Side-chain replacements in a nanobody against a Pab87-related domain

The target is the C-terminal domain of a bacterial peptidase S12 Pab87-related protein.

Target sequence: MRIDSKIYDAYVGQYELAPDFIITVSKEDNRLVAQAPGHPKIELLPESEIEFFVKEYDAQIMFVWSRNGEVTHSTIRLNGREAQAKKIK

Starting nanobody, numbered sequentially along the chain: QVQLVESGGGLVQVGGSLRLSCVVSGSDFDYLLEGWYRQAPGKRREMVADIFLGIGRYYAGSVKGRFTISRDNAKKTSYLQMNNVKPEDTGVYYCRLLGANDYWGQGTQVTVSS

Folding the sequences together gives this model.
Amino acid sequence: MRIDSKIYDAYVGQYELAPDFIITVSKEDNRLVAQAPGHPKIELLPESEIEFFVKEYDAQIMFVWSRNGEVTHSTIRLNGREAQAKKIK
Amino acid sequence: QVQLVESGGGLVQVGGSLRLSCVVSGSDFDYLLEGWYRQAPGKRREMVADIFLGIGRYYAGSVKGRFTISRDNAKKTSYLQMNNVKPEDTGVYYCRLLGANDYWGQGTQVTVSS
């Protein structure tokens, strides 16, 4: 699927799963990249404009837009389990 | 209700080995992050080892090469294998499961003596 990487600018930020576990999403060379504390960066591959997956893993992240045109949080999913991570910056 | 119970702590000699266990019980086993943390006297609780989204195992620099996190899904048990222990490994060790909820065990004391 082909995605205009300008939409990635809206996803860049910090997503809080817990006060001590904040995931950083960044844009690198027109690729979307996530990094958990103490972990290496991983590339997020698009399934749609809002849904991304990690290659060869059953992990997904969906970015959620408000009616005001801003991303408010992400939903992180693994093996049918999910949690919300609030965008804090 | 989900409960995490650590065991396997105790007294261990410098250079020795110890295996900690964390048994998970309750209705659903829901997590995105499985981790082990420790707190030494007078210090903040720190991450020792974790697995996030099933993607690799990661360790604090102070324990890398000496400690190993592992899991037995059938027993709903997380393990922390502690090898070549040092005095600075002394502390209370906690397991954690983080997902929609943030679950912590009550901790198990590890004391490294010479």
């Amino acid at each position: 699927m082909r995605i205009d990487s300008k939409i990635y600018d809206a996803y860049v930020g910090q997503y809080e799963l817990a006060p001590d576990f904040i995931i950083t999403v960044s844009k690198e060379d027109n690729r979307l990249v996530a990094q958990a504390p103490g972990h290496p960066k991983i590339e997020l591959l698009p399934e749609s404009e809002i849904e991304f997956f990690v290659k060869e893993y059953d992990a997904q992240i969906m970015f959620v837009w408000s009616r005001n045109g801003e991303v408010t949080h992400s939903t992180i999913r693994l093996n049918g389990r999910e949690a919300q991570a609030k965008k804090i910056k | 209700q989900v409960q995490l119970v650590e065991s396997g702590g105790g007294l261990v000699q410098v250079g020795g080995s110890l295996r900690l266990s964390c048994v998970v019980s309750g209705s659903d086993f829901d997590y995105l992050l499985e981790g082990w943390y420790r707190q030494a006297p007078g210090k903040r609780r720190e991450m020792v080892a974790d697995i996030f989204l099933g993607i690799g195992r990661y360790y604090a620099g102070s324990v890398k090469g000496r400690f190993t996190i592992s899991r037995d899904n059938a027993k709903k048990t997380s393990y922390l294998q502690m090898n070549n222990v040092k005095p600075e490994d002394t502390g209370v060790y906690y397991c954690r499961l983080l997902g929609a909820n943030d679950y912590w065990g009550q901790g198990t004391q590890v004391t490294v003596s010479s």

All structures and binding effects here are computed predictions, and experiments might show something different.

1. Q: Binder Gly56, in CDR2, has no steady contact with the target. What does Gly56Ser do? A: It is predicted to improve binding. Ser56 packs against target His39 and hydrogen-bonds to it, including through the backbone, so a small polar residue seems to suit this loop. The variant becomes the parent, the best design so far, on which the next trial builds.

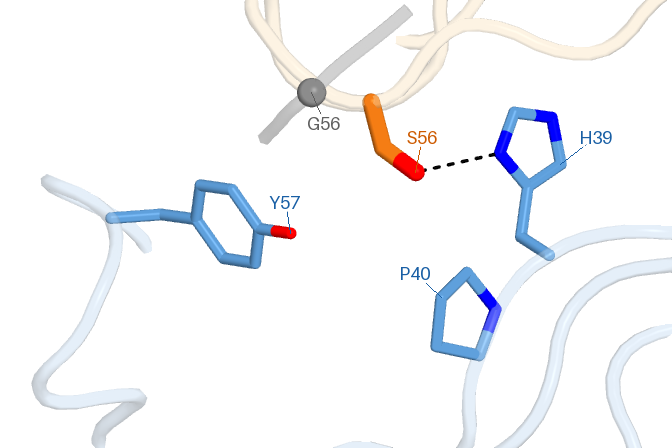
Gly56Ser near target His39, Pro40 and Tyr57, with the old residue in gray, the new one in orange and the target's residues in blue. Only one of the repeated predictions is pictured each time, with dashes for its possible hydrogen bonds; a bond that most other predictions lack is treated as absent in the text.

2. Q: In CDR3, binder Arg96 forms a salt bridge with target Asp20. How does Arg96Phe fare? A: It is predicted to be very damaging, and the parent stays. Phe96 lies against target Ala18 and Pro19, which apparently cannot make up for the lost charge pair. Binder Ser56 also loses its backbone hydrogen bond.

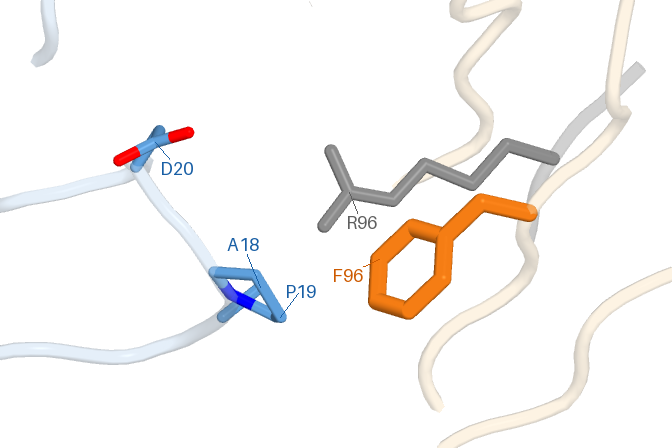
Arg96Phe beside target Ala18, Pro19 and Asp20.

3. Q: Binder Tyr31, in CDR1, only grazes target Leu78 and Arg81. What follows from Tyr31Val? A: The replacement is predicted to be tolerated, with no clear gain, so it is not adopted. Val31 just brushes target Leu78, suggesting that the ring contributes little.

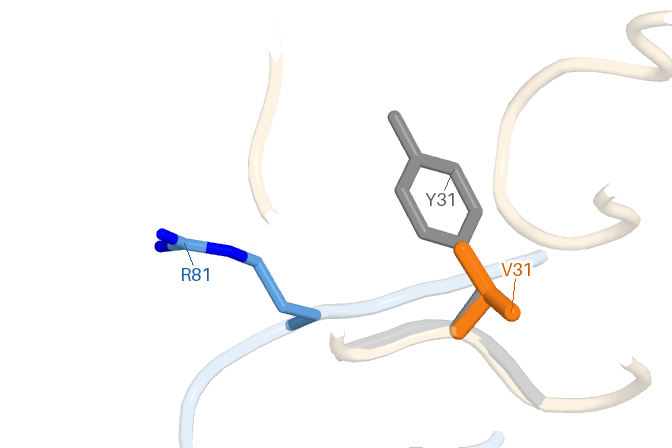
Tyr31Val near target Arg81.

4. Q: Binder Leu33, in CDR1, rests against target Phe21. What is expected of Leu33Tyr? A: It is predicted to impair binding, and Leu33 stays. Tyr33 still meets target Phe21, so the contacts do not explain the result; the larger, more polar side chain may fit less comfortably.

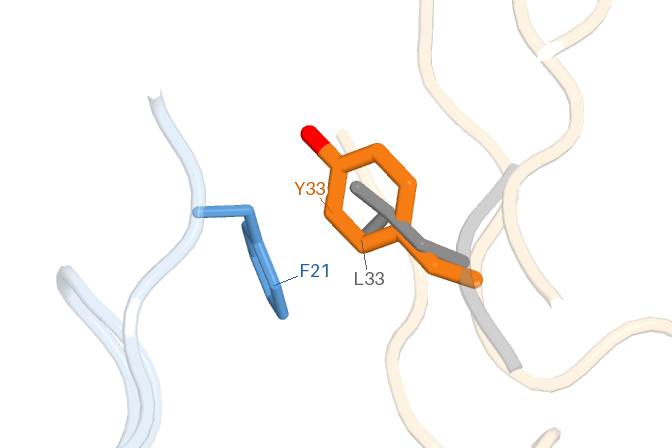
Leu33Tyr beside target Phe21.

5. Q: In the binder's CDR2, Asp50 hydrogen-bonds to target His39, Phe52 packs against target Phe21, Ile23, Ala36 and His39, and Ile55 against target Tyr57. What happens with Asp50Gly, Phe52Thr and Ile55Ala together? A: The set is predicted to be severely damaging and is dropped. No reliable binding position emerges. Shrinking all three probably removes too much contact surface, though their shares cannot be separated.

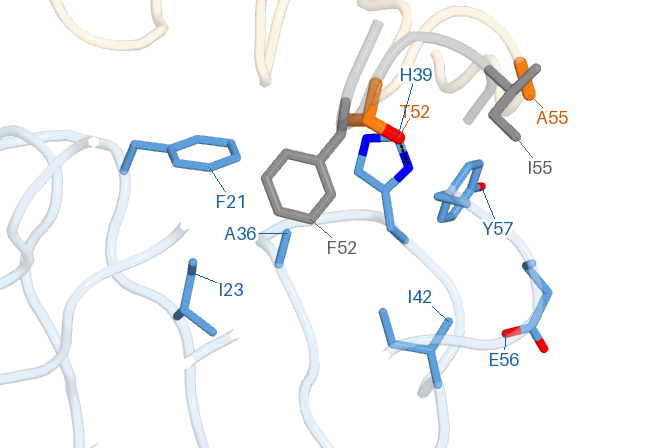
Phe52Thr and Ile55Ala with target Phe21, Ile23, Ala36, His39 and Tyr57.

6. Q: Binder Leu32, in CDR1, contacts target Leu17, Ile76, Leu78 and Ala83. What does Leu32Ile do? A: This replacement is predicted to be advantageous and enters the parent. Ile32 packs against target Leu17 and Ile76, while binder Asp30 gains a hydrogen bond to target Asn79. Branching nearer the backbone may settle CDR1 better against these hydrophobic strands.

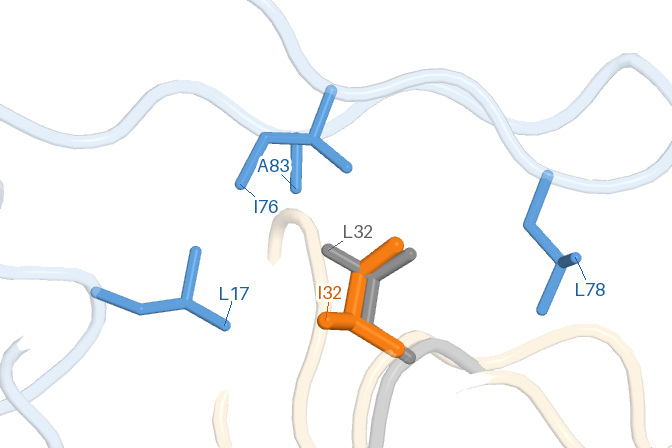
Leu32Ile among target Leu17, Ile76, Leu78 and Ala83.

7. Q: Binder Glu34 has no lasting target contact; in CDR3, Gly99 skims target Leu17 and Ala83, and Ala100 skims target Glu82 and Ala83. How do Glu34Leu, Gly99Lys and Ala100Gly fare together? A: They are predicted to impair binding greatly and are discarded. Leu34 and Gly100 offer little or no contact, and Lys99 sits near the similarly positive target Arg81. Repulsion is plausible, but this trial does not isolate it.

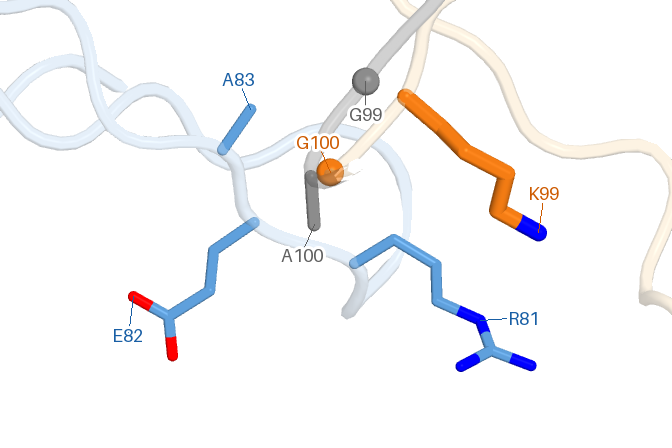
Gly99Lys and Ala100Gly near target Arg81, Glu82 and Ala83.

8. Q: In CDR2, binder Ile55 lies against target Tyr57, and binder Arg57 lightly touches target His39. What comes of Ile55Arg with Arg57Lys? A: The pair is predicted to improve binding and is carried forward. Arg55 keeps the packing on target Tyr57 and adds a hydrogen bond to the backbone of target Glu56, while Lys57 remains marginal. The new bond may explain the gain, though neither replacement is tried alone.

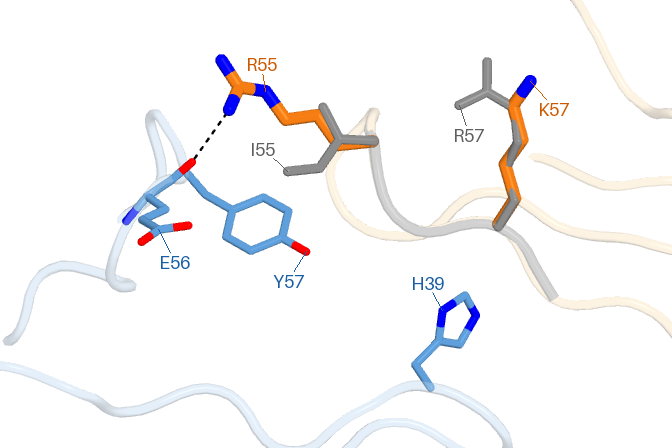
Ile55Arg and Arg57Lys with target His39, Glu56 and Tyr57.

9. Q: Binder Gly99 makes only glancing contact with target Leu17 and Ala83. What about Gly99Phe? A: It is predicted to be damaging, so glycine stays. Phe99 packs against target Leu78, Arg81, Glu82 and Ala83, but binder Asp28 loses its salt bridge to target Arg81, and binder Leu98 leaves target Leu17. The added bulk seems to displace more useful interactions.

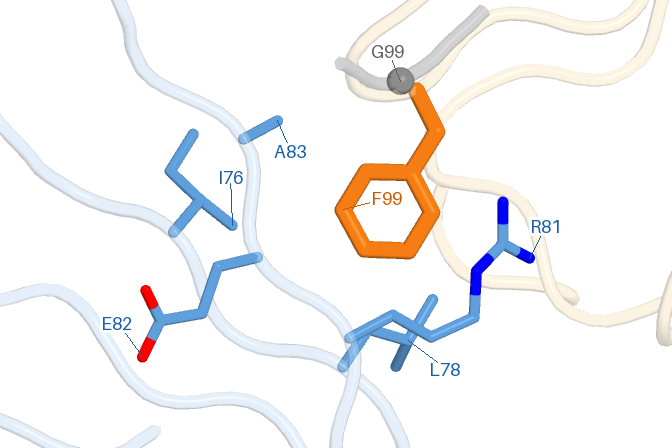
Gly99Phe beside target Leu78, Arg81, Glu82 and Ala83.

10. Q: Binder Tyr31 now packs against target Arg81; in CDR2, Gly54 grazes target Leu78, and Tyr58 lies on target Gly38 and His39. What do Tyr31Val, Gly54Leu and Tyr58Asn do together? A: They are predicted to be advantageous, and all join the parent. Leu54 packs against target Leu78, as binder Ile32 now does too. Asn58 keeps the tyrosine's partners, and Val31 hardly touches the target. Better hydrophobic cover of Leu78 is a likely reason, without any single replacement earning the credit.

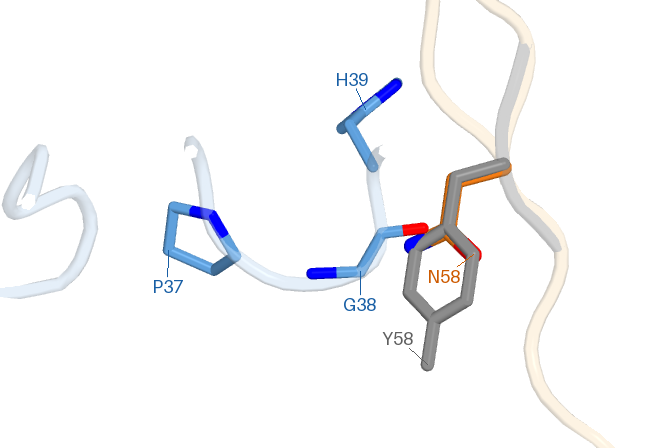
Tyr58Asn beside target Pro37, Gly38 and His39.

11. Q: Binder Phe52 sits among target Phe21, Ile23, Ala36, His39 and Ile42. How does Phe52Asn fare? A: It is predicted to impair binding severely, and the parent stands. The complex has no dependable arrangement. A small polar amide probably cannot fill this mostly hydrophobic site as the ring does.

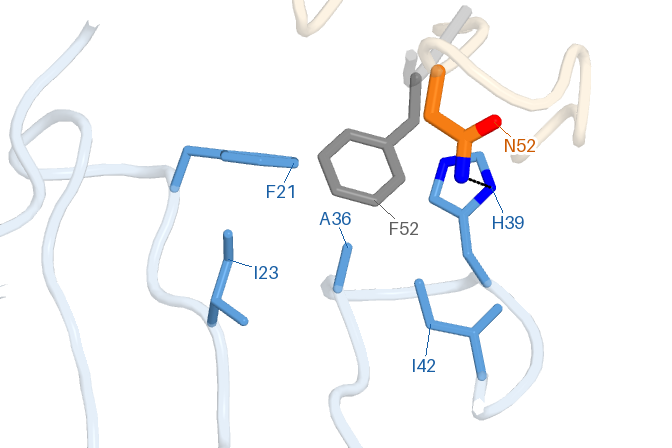
Phe52Asn among target Phe21, Ile23, Ala36, His39 and Ile42.

12. Q: Binder Asp30 hydrogen-bonds to target Asn79, Leu54 contacts target Leu78, and Leu98 covers target Leu17, Ala18 and Phe21. What results from Asp30Ser, Leu54Val and Leu98Ser? A: The combination is predicted to be highly damaging and is not kept. Ser30 rests on target Arg81 without the hydrogen bond, while Val54 and Ser98 scarcely reach target Leu78 and Ala18, respectively. The shorter side chains probably give up too much between them.

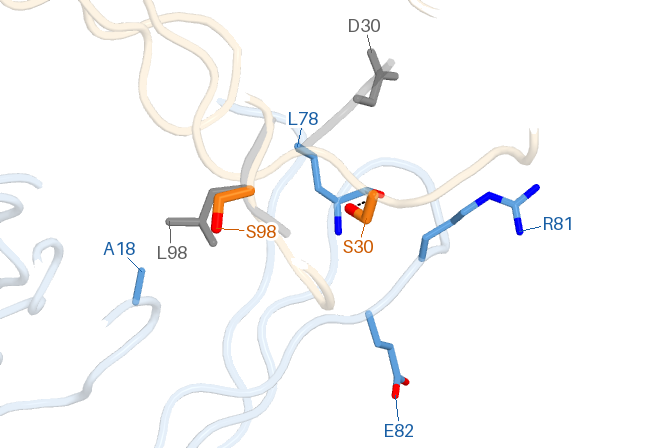
Asp30Ser and Leu98Ser near target Ala18, Leu78 and Arg81, with the old binder laid onto the new pose.

13. Q: Binder Leu33 still packs against target Phe21. What does Leu33Glu do? A: It is predicted to impair binding sharply, so leucine remains. Glu33 keeps that contact, but binder Asp28 loses its hold on target Arg81, and binder Phe52 leaves target Ile42. Taken with the tyrosine result, this suggests a position suited to a medium-sized nonpolar side chain.

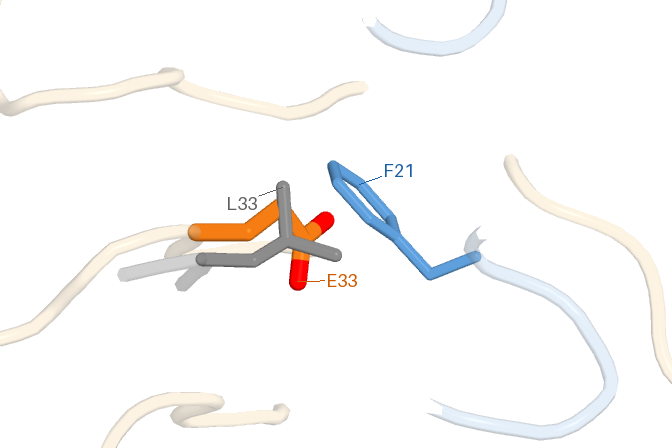
Leu33Glu beside target Phe21.

14. Q: Binder Asp28, in CDR1, packs against target Arg81 and forms a salt bridge with it. What is expected of Asp28Arg? A: The replacement is predicted to be damaging and is set aside. Arg28 still touches target Arg81, but the charges now match, which probably turns attraction into repulsion.

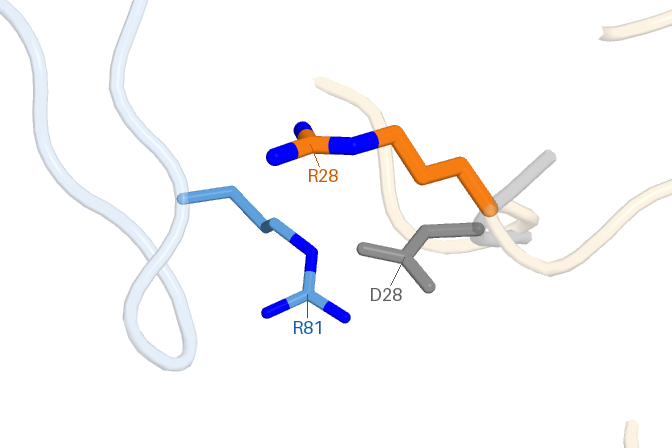
Asp28Arg beside target Arg81.

15. Q: Binder Phe52 occupies the site between target Phe21 and Ile42, Ser56 hydrogen-bonds to target His39 and contacts target Tyr57, and Gly99 brushes target Leu17 and Ala83. How do Phe52Glu, Ser56Tyr and Gly99Tyr fare? A: Together they are predicted to be very damaging, and the parent is unchanged. The binder docks differently: Glu52 forms a salt bridge with target Arg81, Tyr56 packs against that arginine, and Tyr99 lies on target Gln35, Ala36, His39 and Ile42. These new contacts apparently fall well short of the original fit.

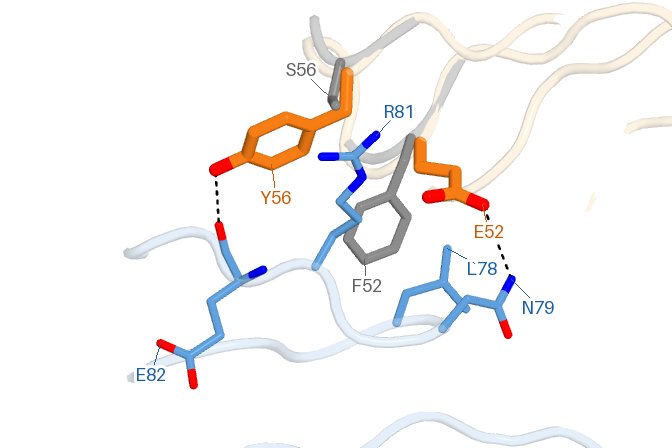
Phe52Glu and Ser56Tyr near target Leu78, Asn79, Arg81 and Glu82, with the old binder laid onto the new pose.

16. Q: Binder Ile32 contacts target Leu17, Ile76 and Leu78, Asp50 hydrogen-bonds to target His39, and Leu98 covers target Leu17, Ala18 and Phe21. What follows from Ile32Leu, Asp50His and Leu98Gln? A: They are predicted to impair binding greatly and are rejected. No trustworthy docking is found. Earlier designs dock with Leu32, so the other replacements are likelier causes, although neither is isolated.

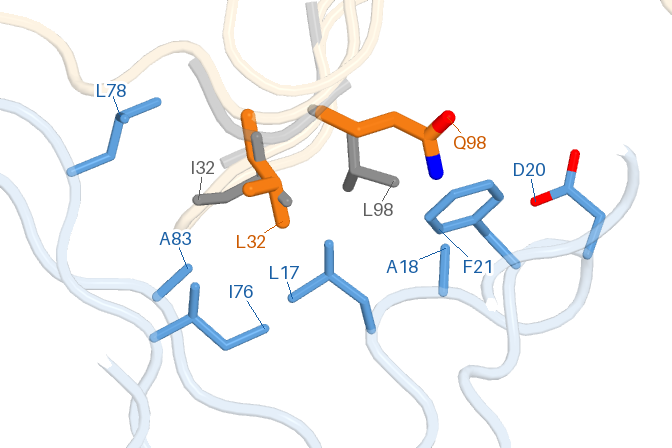
Ile32Leu and Leu98Gln near target Leu17, Ala18, Phe21, Ile76 and Leu78, with the variant laid onto the earlier design's pose.

17. Q: Binder Leu53, in CDR2, packs against target Tyr57 and Ala59. What does Leu53Pro do? A: It is predicted to be severely damaging, and Leu53 stays. The binder's placement becomes uncertain. Proline has less reach and constrains the backbone, so it may distort the loop that also carries Phe52.

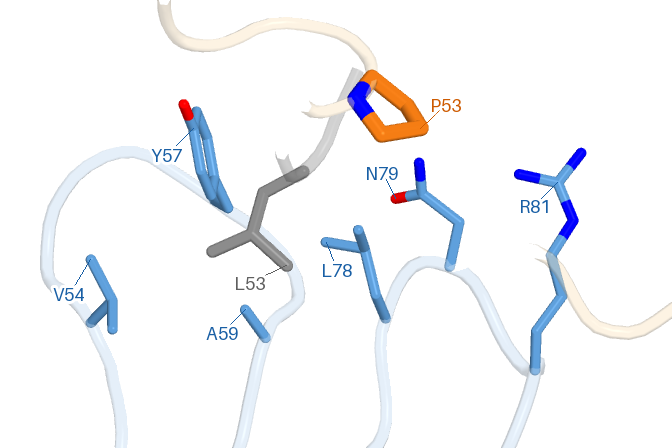
Leu53Pro near target Val54, Tyr57 and Ala59.

The best design overall comes from trial 10 and is predicted to bind far better than the start, with a confidently modelled interface. It carries Tyr31Val, Leu32Ile, Gly54Leu, Ile55Arg, Gly56Ser, Arg57Lys and Tyr58Asn.

Final sequence: QVQLVESGGGLVQVGGSLRLSCVVSGSDFDVILEGWYRQAPGKRREMVADIFLLRSKNYAGSVKGRFTISRDNAKKTSYLQMNNVKPEDTGVYYCRLLGANDYWGQGTQVTVSS

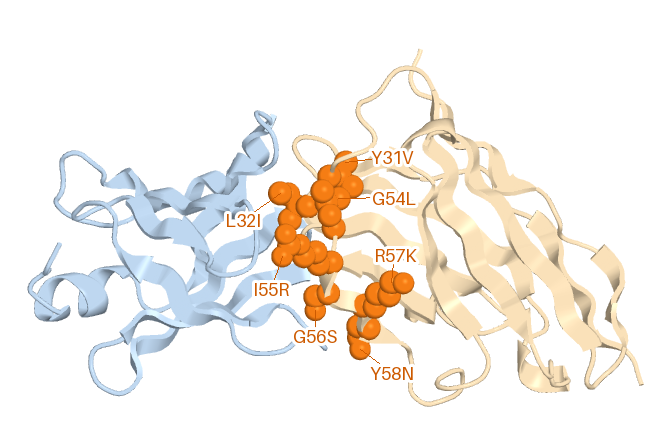
The final complex, with the target in pale blue, the binder in pale orange and the side chains that differ from the start as orange spheres.

For this target, the predictions favor a hydrophobic center. Binder Phe52 fills the site formed by target Phe21, Ile23, Ala36, His39 and Ile42. Aliphatic side chains surround it: binder Leu33 and Leu98 on target Phe21, Ile32 on target Leu17, Ile76 and Leu78, Leu53 on target Tyr57 and Ala59, and Leu54 on target Leu78.

Around that center, they favor matched polar partners: binder Arg96 for target Asp20, Asp28 for target Arg81, Asp30 for target Asn79, Asp50 and Ser56 for target His39, and Arg55 for the backbone of target Glu56. The support for Asp30, Asp50, Leu54, Arg55 and Leu98 comes from combined replacements and is less certain.

The predictions argue against polar residues at binder positions 33 and 52, proline at 53, bulk at 99, loss of the positive charge at 96, and positive charge facing target Arg81.